The target is ribulose-phosphate 3-epimerase from the Parcubacteria group.

Target sequence: MEFYPVINCNEFACVKHRVEACKTFLPRDGMIHLDIADARFTFGRTWGTPALWRRLHIPFPVEVHLMVENPEEVVGDWLDAGAKRVIMHIEALTRTHTGMPKDFHLALETILAECKAKKAELMLAISPGTPVEEMKPFIKMAKLFQVLAVEPGPSGQKINPSSVEKIRALRKLIPKNAKIEVDGGITLETARAVKLAGADIVVSGSYLFKSPRPDIVYKKFLEL

Starting minibinder sequence: RRLSEREFEEFLRALRPHLSPQALEAFENTSRDMSVEEIRDQLRNYDNIHGKGLLREFEEFLRR

The two are predicted to dock like this:
């Protein structure tokens, strides 16, 4: 099973600490999952702009989880900062801040072209409150899908119990070769559960970094 | 207008069944100094994206 360490930080000191910790156990081709929150899509705000992140010269590939309003307006900057994958929520692509439908087709075509130009991947995410059927218009436009198993924003939340059934249902809707990532509430136990439901990738921050031996925890996730 | 400290704490208690402790803390940290209208807008946007019904809880709280 693929496993990525999560950086979800409100301050640079947290970012620096977690990046330095990753250098002790993560191979050079190991992916880091970076959470970006704008205090509009979710309640929390994370540290850093695309320019600030670029200047850090992170020595690992990074996937950027955009928990932001209007992700189409910022994705180019994150790709320019070197993101190897961008994750955006269908809720933010399909609805305005007032709840009115958005015409996402042109924006998504532009995003796909930008990802292709930068040799980066697009992943499409759904939040806990979004029925999996809302992913249907998108299943031919991406090869990577995320189930967010906790409320968007802060780290350390417990997995939403309905997530296993949502993963199972999503597995039936998407192509056989498409991958499912699960974000939120991941421990070794919950990772086993979501793997059985059809997940290919799990990400964890608090569970990993609170361990006295994150190197051992990392290896255990890879062995699932 | 703004919520008093007592009113804000009461609303946090009303939100507790609807949010994880971490999400509730994030809401508290970002919204404690907001006006009623700013909180309403934030909860409306959150509900429109996530379907949690938090704005309804807030409007009911304000009517008490």

All structures and binding outcomes described here are computed predictions, and none has been tested by experiment.

## Step 1: L43→E

With L43→E, the binder ranks worse than the starting design. Its L43 lies in helix 3 and rests against the aromatic ring of target F43. The glutamate variant has no reliable docked structure, plausibly because a charge is a poor replacement for leucine beside a nonpolar ring. Leucine stays.

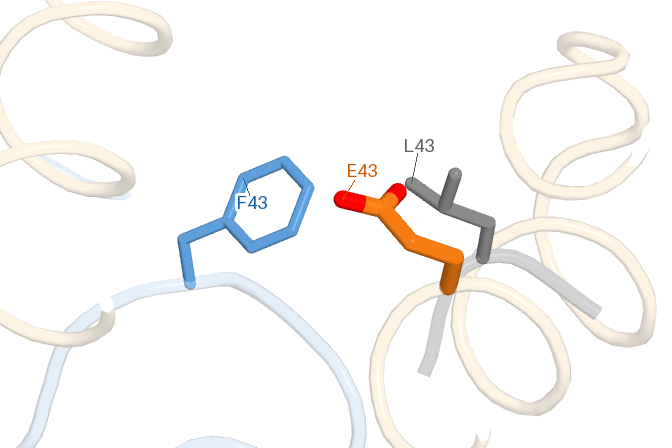
Binder L43→E beside target F43, with the old side chain in gray, the new one in orange and the target in blue. Only one of the repeated predictions is pictured each time, with dashes for its possible hydrogen bonds; the description keeps to bonds found in a majority of the models.

## Step 2: Y46→N

Predicted binding is reduced by Y46→N. The tyrosine, also in helix 3, lies against target T42 and F43, and with asparagine the binder cannot be placed with confidence. A short polar side chain probably cannot cover the same surface, and the substitution is dropped.

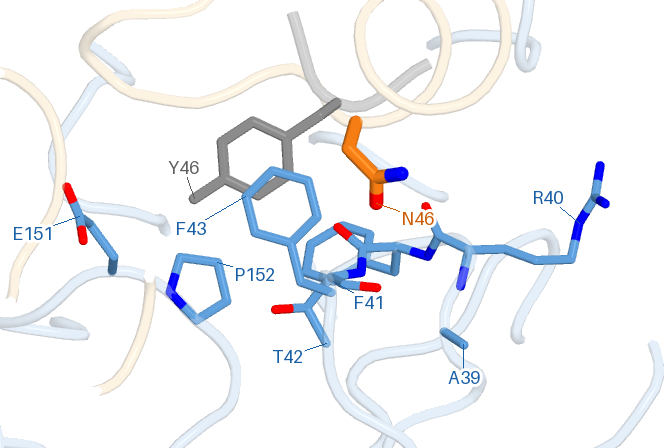
Y46→N, laid onto the earlier design's pose, near target F41, T42 and F43.

## Step 3: I49→Y

The I49→Y variant is expected to be a much stronger binder. In helix 3, isoleucine touches target F41 and makes a backbone hydrogen bond to R95. Tyrosine keeps the F41 contact, packs against target E69, E91, A92, R95, T96 and H97, and hydrogen-bonds to the H97 backbone. A large ring with a polar tip seems well suited to this partly polar pocket. The variant becomes the parent sequence, on which further substitutions are made.

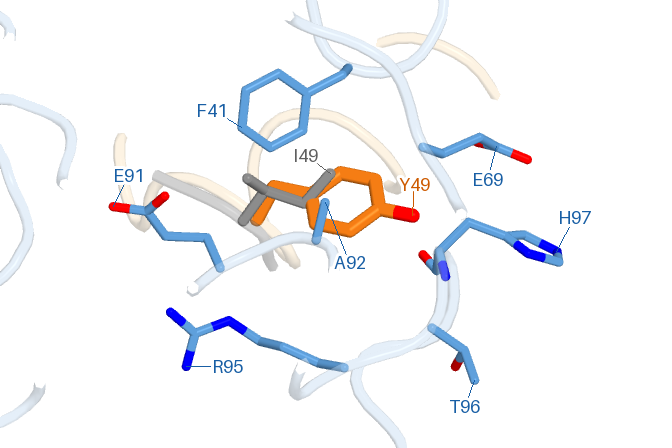
I49→Y among target F41, E69, E91, A92 and R95 to H97.

## Step 4: Y49→V

Computed binding goes down sharply with Y49→V. Valine reaches only target F41 and E91, giving up the rest of the pocket and the hydrogen bond to H97. Like isoleucine, it is branched and nonpolar, which suggests that hydrophobicity alone is not enough here. Y49 is retained.

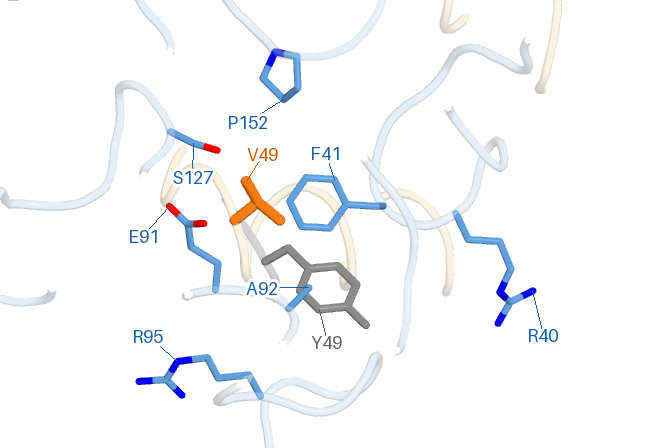
Y49→V with target F41, E91, A92 and R95.

## Step 5: Q42→R

Q42→R is expected to help. The binder's glutamine, in helix 3, simply leans on target F43. Arginine does so too, and adds hydrogen bonds to the backbone of target A39 and F43, while binder N48 gains a backbone hydrogen bond to target R95. Arginine's long, donor-rich side chain likely suits the exposed carbonyls of the target loop. R42 joins the parent sequence.

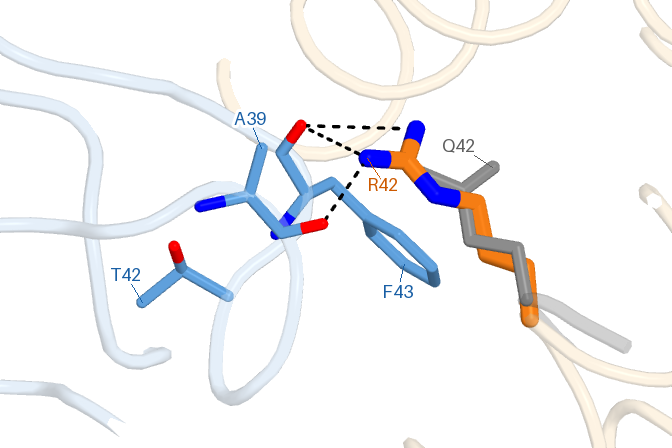
Q42→R near target A39, T42 and F43.

## Step 6: R42→I

Substituting R42→I gives a design that ranks worse. Isoleucine still touches target F43, but its side chain cannot hydrogen-bond, and the links to the target backbone disappear, as does the bond from binder N48 to target R95. Both glutamine and isoleucine thus offer packing alone, so arginine's polar reach is the likely advantage. It remains in place.

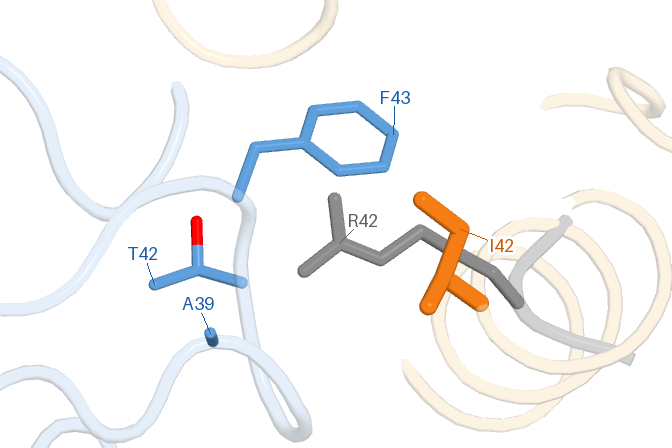
R42→I near target A39, T42 and F43.

## Step 7: Y46→E

Y46→E is expected to hurt considerably. Glutamate keeps contact with target F43 but loses T42, and the whole binder shifts. Binder S20 comes away from target Q157, and binder Q22 from target P154. The aromatic ring may therefore help seat the binder as well as cover its own patch. The parent sequence keeps Y46.

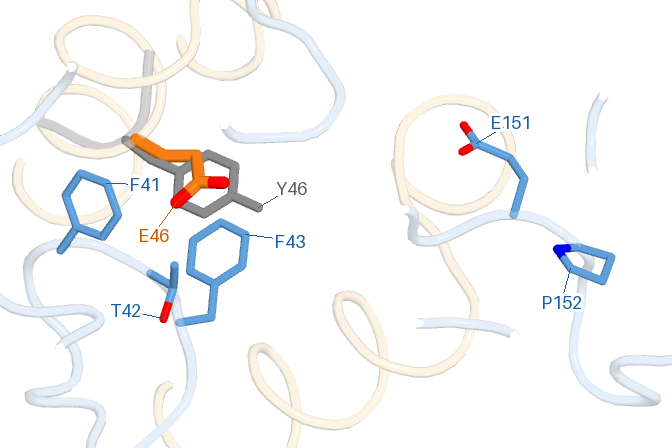
Y46→E beside target F41, T42 and F43.

## Step 8: A26→E

Predicted binding is essentially unchanged by A26→E, in helix 2. Alanine touches target F43, and glutamate extends to G44 as well. Elsewhere, binder H50 gains a hydrogen bond to target S127, while binder S20 and Q22 lose their contacts with target Q157 and P154, respectively. Gains and losses may offset each other, and the substitution is not adopted.

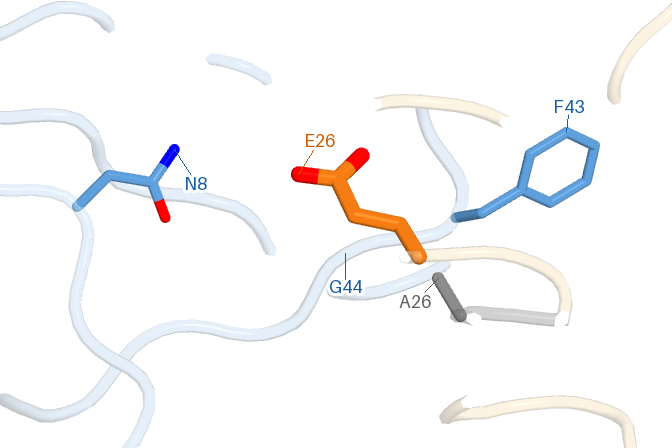
A26→E near target F43 and G44.

## Step 9: L19→I

The L19→I variant ranks about level with the parent sequence. This binder loop residue trades its contact with target F43 for one with E151, which binder A23 in turn stops touching. The rearrangement brings no evident benefit, so leucine is kept.

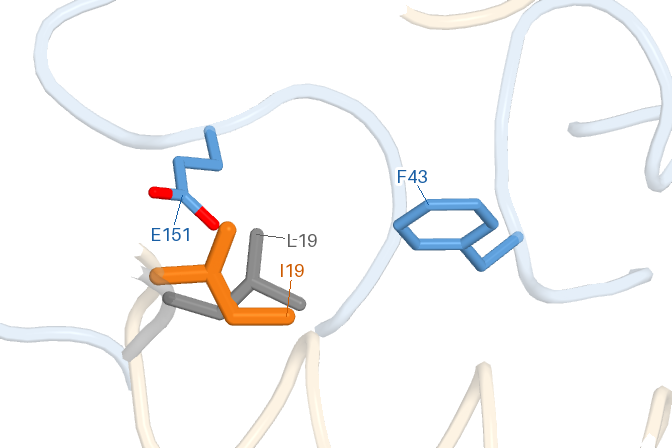
L19→I with target F43 and E151.

## Step 10: A23→M

A23→M leaves computed binding about where it was. Alanine, in helix 2, touches only target E151, whereas methionine also reaches F43 and P154. Extra nonpolar contact evidently does little at this position, and the parent sequence stands.

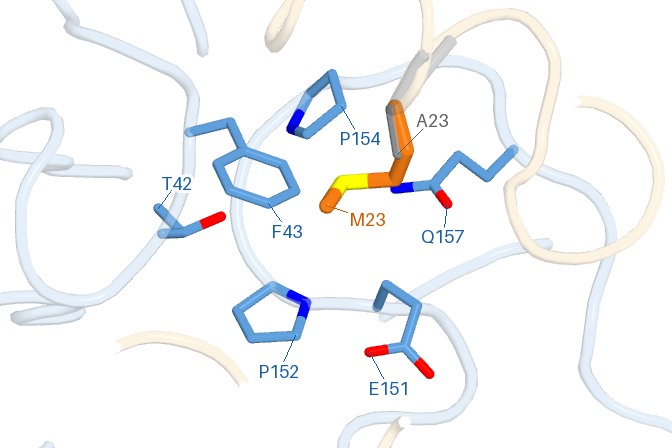
A23→M among target F43, E151 and P154.

## Step 11: Y46→P

With Y46→P, the design is expected to be a far weaker binder. No dependable bound arrangement emerges to replace the tyrosine's packing on target T42 and F43. Proline may distort helix 3, but asparagine and glutamate also fare poorly, so loss of the aromatic ring is the likely common cause. Tyrosine stays.

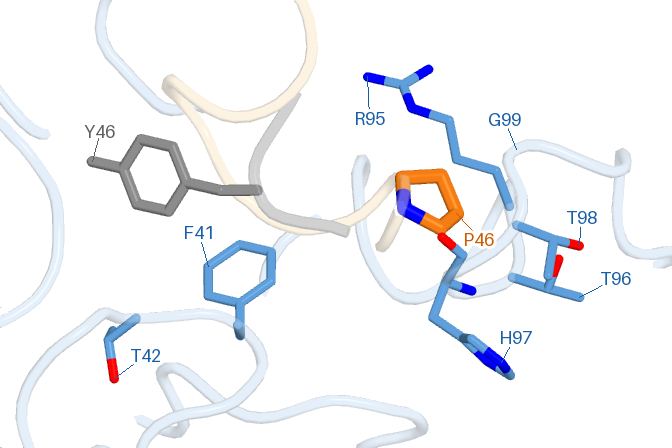
Y46→P, laid onto the earlier design's pose, near target F41, T42 and H97.

## Step 12: A23→T

Predicted binding is improved by A23→T. Threonine keeps alanine's contact with target E151, adds one with F43, and hydrogen-bonds to E151 and Q157. Binder L19 eases off target F43, and binder Y46 off target T42. Since methionine adds packing without benefit, the hydroxyl group is the probable source of the gain. T23 enters the parent sequence.

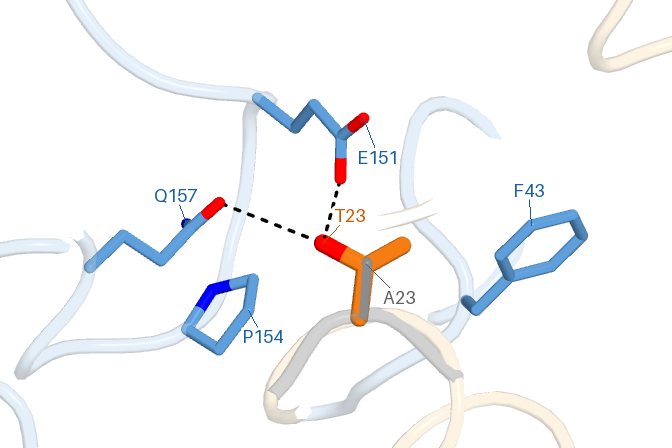
A23→T with target F43, E151 and Q157.

## Step 13: Q22→E

Q22→E is expected neither to help nor to hurt. Both side chains sit in helix 2 against target P154, G156 and Q157, but glutamate lacks glutamine's hydrogen bond to the G156 backbone. That bond appears dispensable, although glutamine is retained.

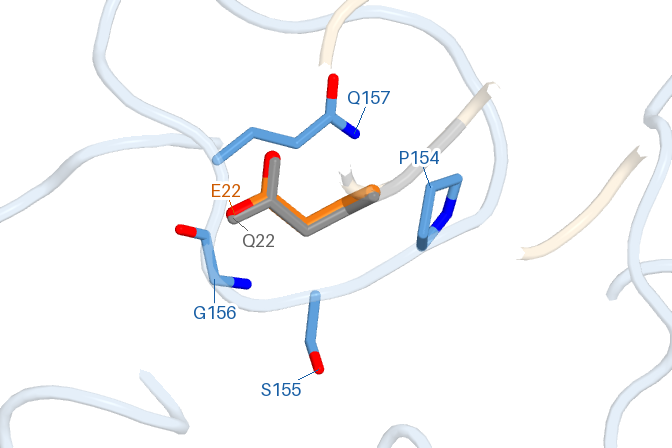
Q22→E against target P154, G156 and Q157.

## Step 14: L19→V

Computed binding holds roughly steady with L19→V. The binder's leucine now only grazes target F43 and E151, and valine brushes E151 alone. Binder T23 and K52 lose their packing on E151, and T23 its hydrogen bond to target Q157, at no apparent cost. T23 still hydrogen-bonds to E151, which may be the more useful link. Valine is not carried forward.

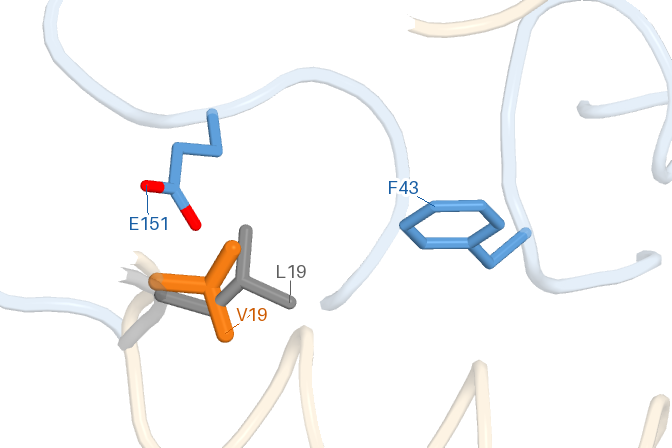
L19→V near target F43 and E151.

## Step 15: L19→M

After L19→M, the design ranks much as before. Methionine, like leucine, makes only glancing contact with target F43 and E151. Binder Y46 regains target T42, while binder K52 loses its packing on target E151. Position 19 seems too peripheral to distinguish among these nonpolar side chains, and it remains leucine.

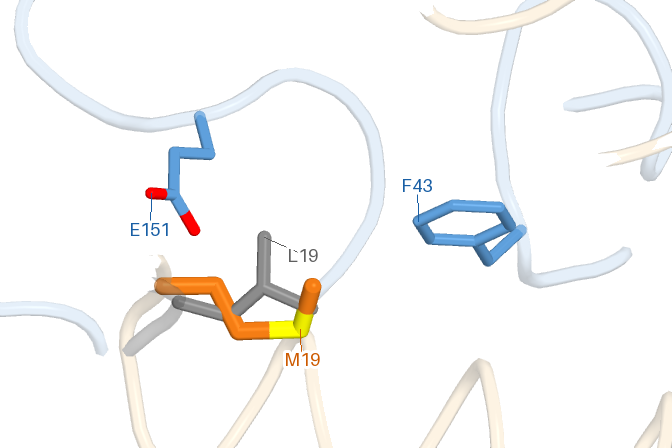
L19→M near target F43 and E151.

## Step 16: N45→L

N45→L has no appreciable effect on predicted binding. Asparagine, in helix 3, rests on target H97, and leucine touches R40 as well. Meanwhile binder A26 slips off target F43, and binder N48 loses its packing on target H97 and its backbone bond to R95. The exchange appears roughly even, and asparagine stays.

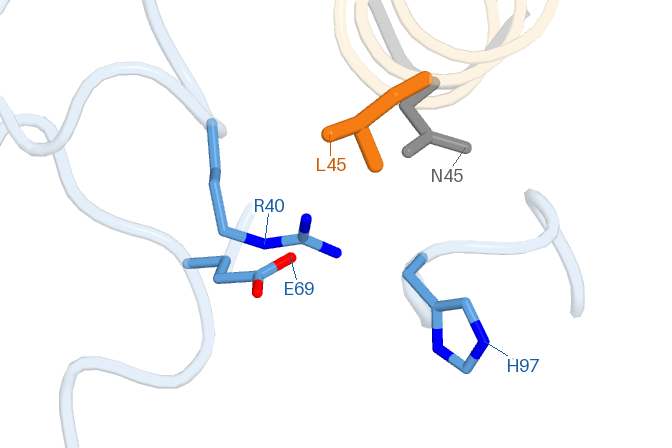
N45→L near target R40 and H97.

## The final design and the target's preferences

The best design carries A23→T/Q42→R/I49→Y. It ranks far better than the starting design, and its interface is predicted with confidence.

Final sequence: RRLSEREFEEFLRALRPHLSPQTLEAFENTSRDMSVEEIRDRLRNYDNYHGKGLLREFEEFLRR

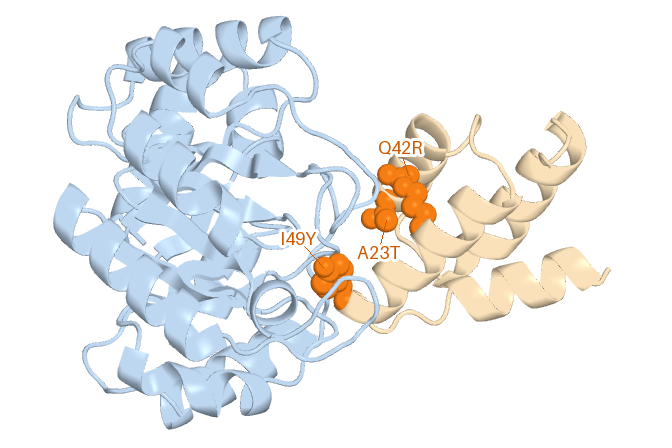
The final complex, with the target in pale blue, the binder in pale orange and side chains that differ from the start as orange spheres.

The predictions favor a binder that surrounds target F43 and fills the pocket bounded by target F41, E69, E91, A92 and R95 to H97. Binder helix 3 carries much of this interface, with tyrosine at 49 to fill the pocket, and leucine at 43 and tyrosine at 46 to cover F43. Well-placed hydrogen-bond donors add to this core: arginine at binder position 42 for the backbone of target A39 and F43, and threonine at 23 for target E151 and Q157.

Binder positions 19, 22, 26 and 45 tolerate the substitutions tried, and added packing there or from methionine at 23 brings no predicted gain. The predictions argue against smaller aliphatic residues at binder position 49, a purely nonpolar side chain at 42, glutamate at 43, and asparagine, glutamate or proline at 46.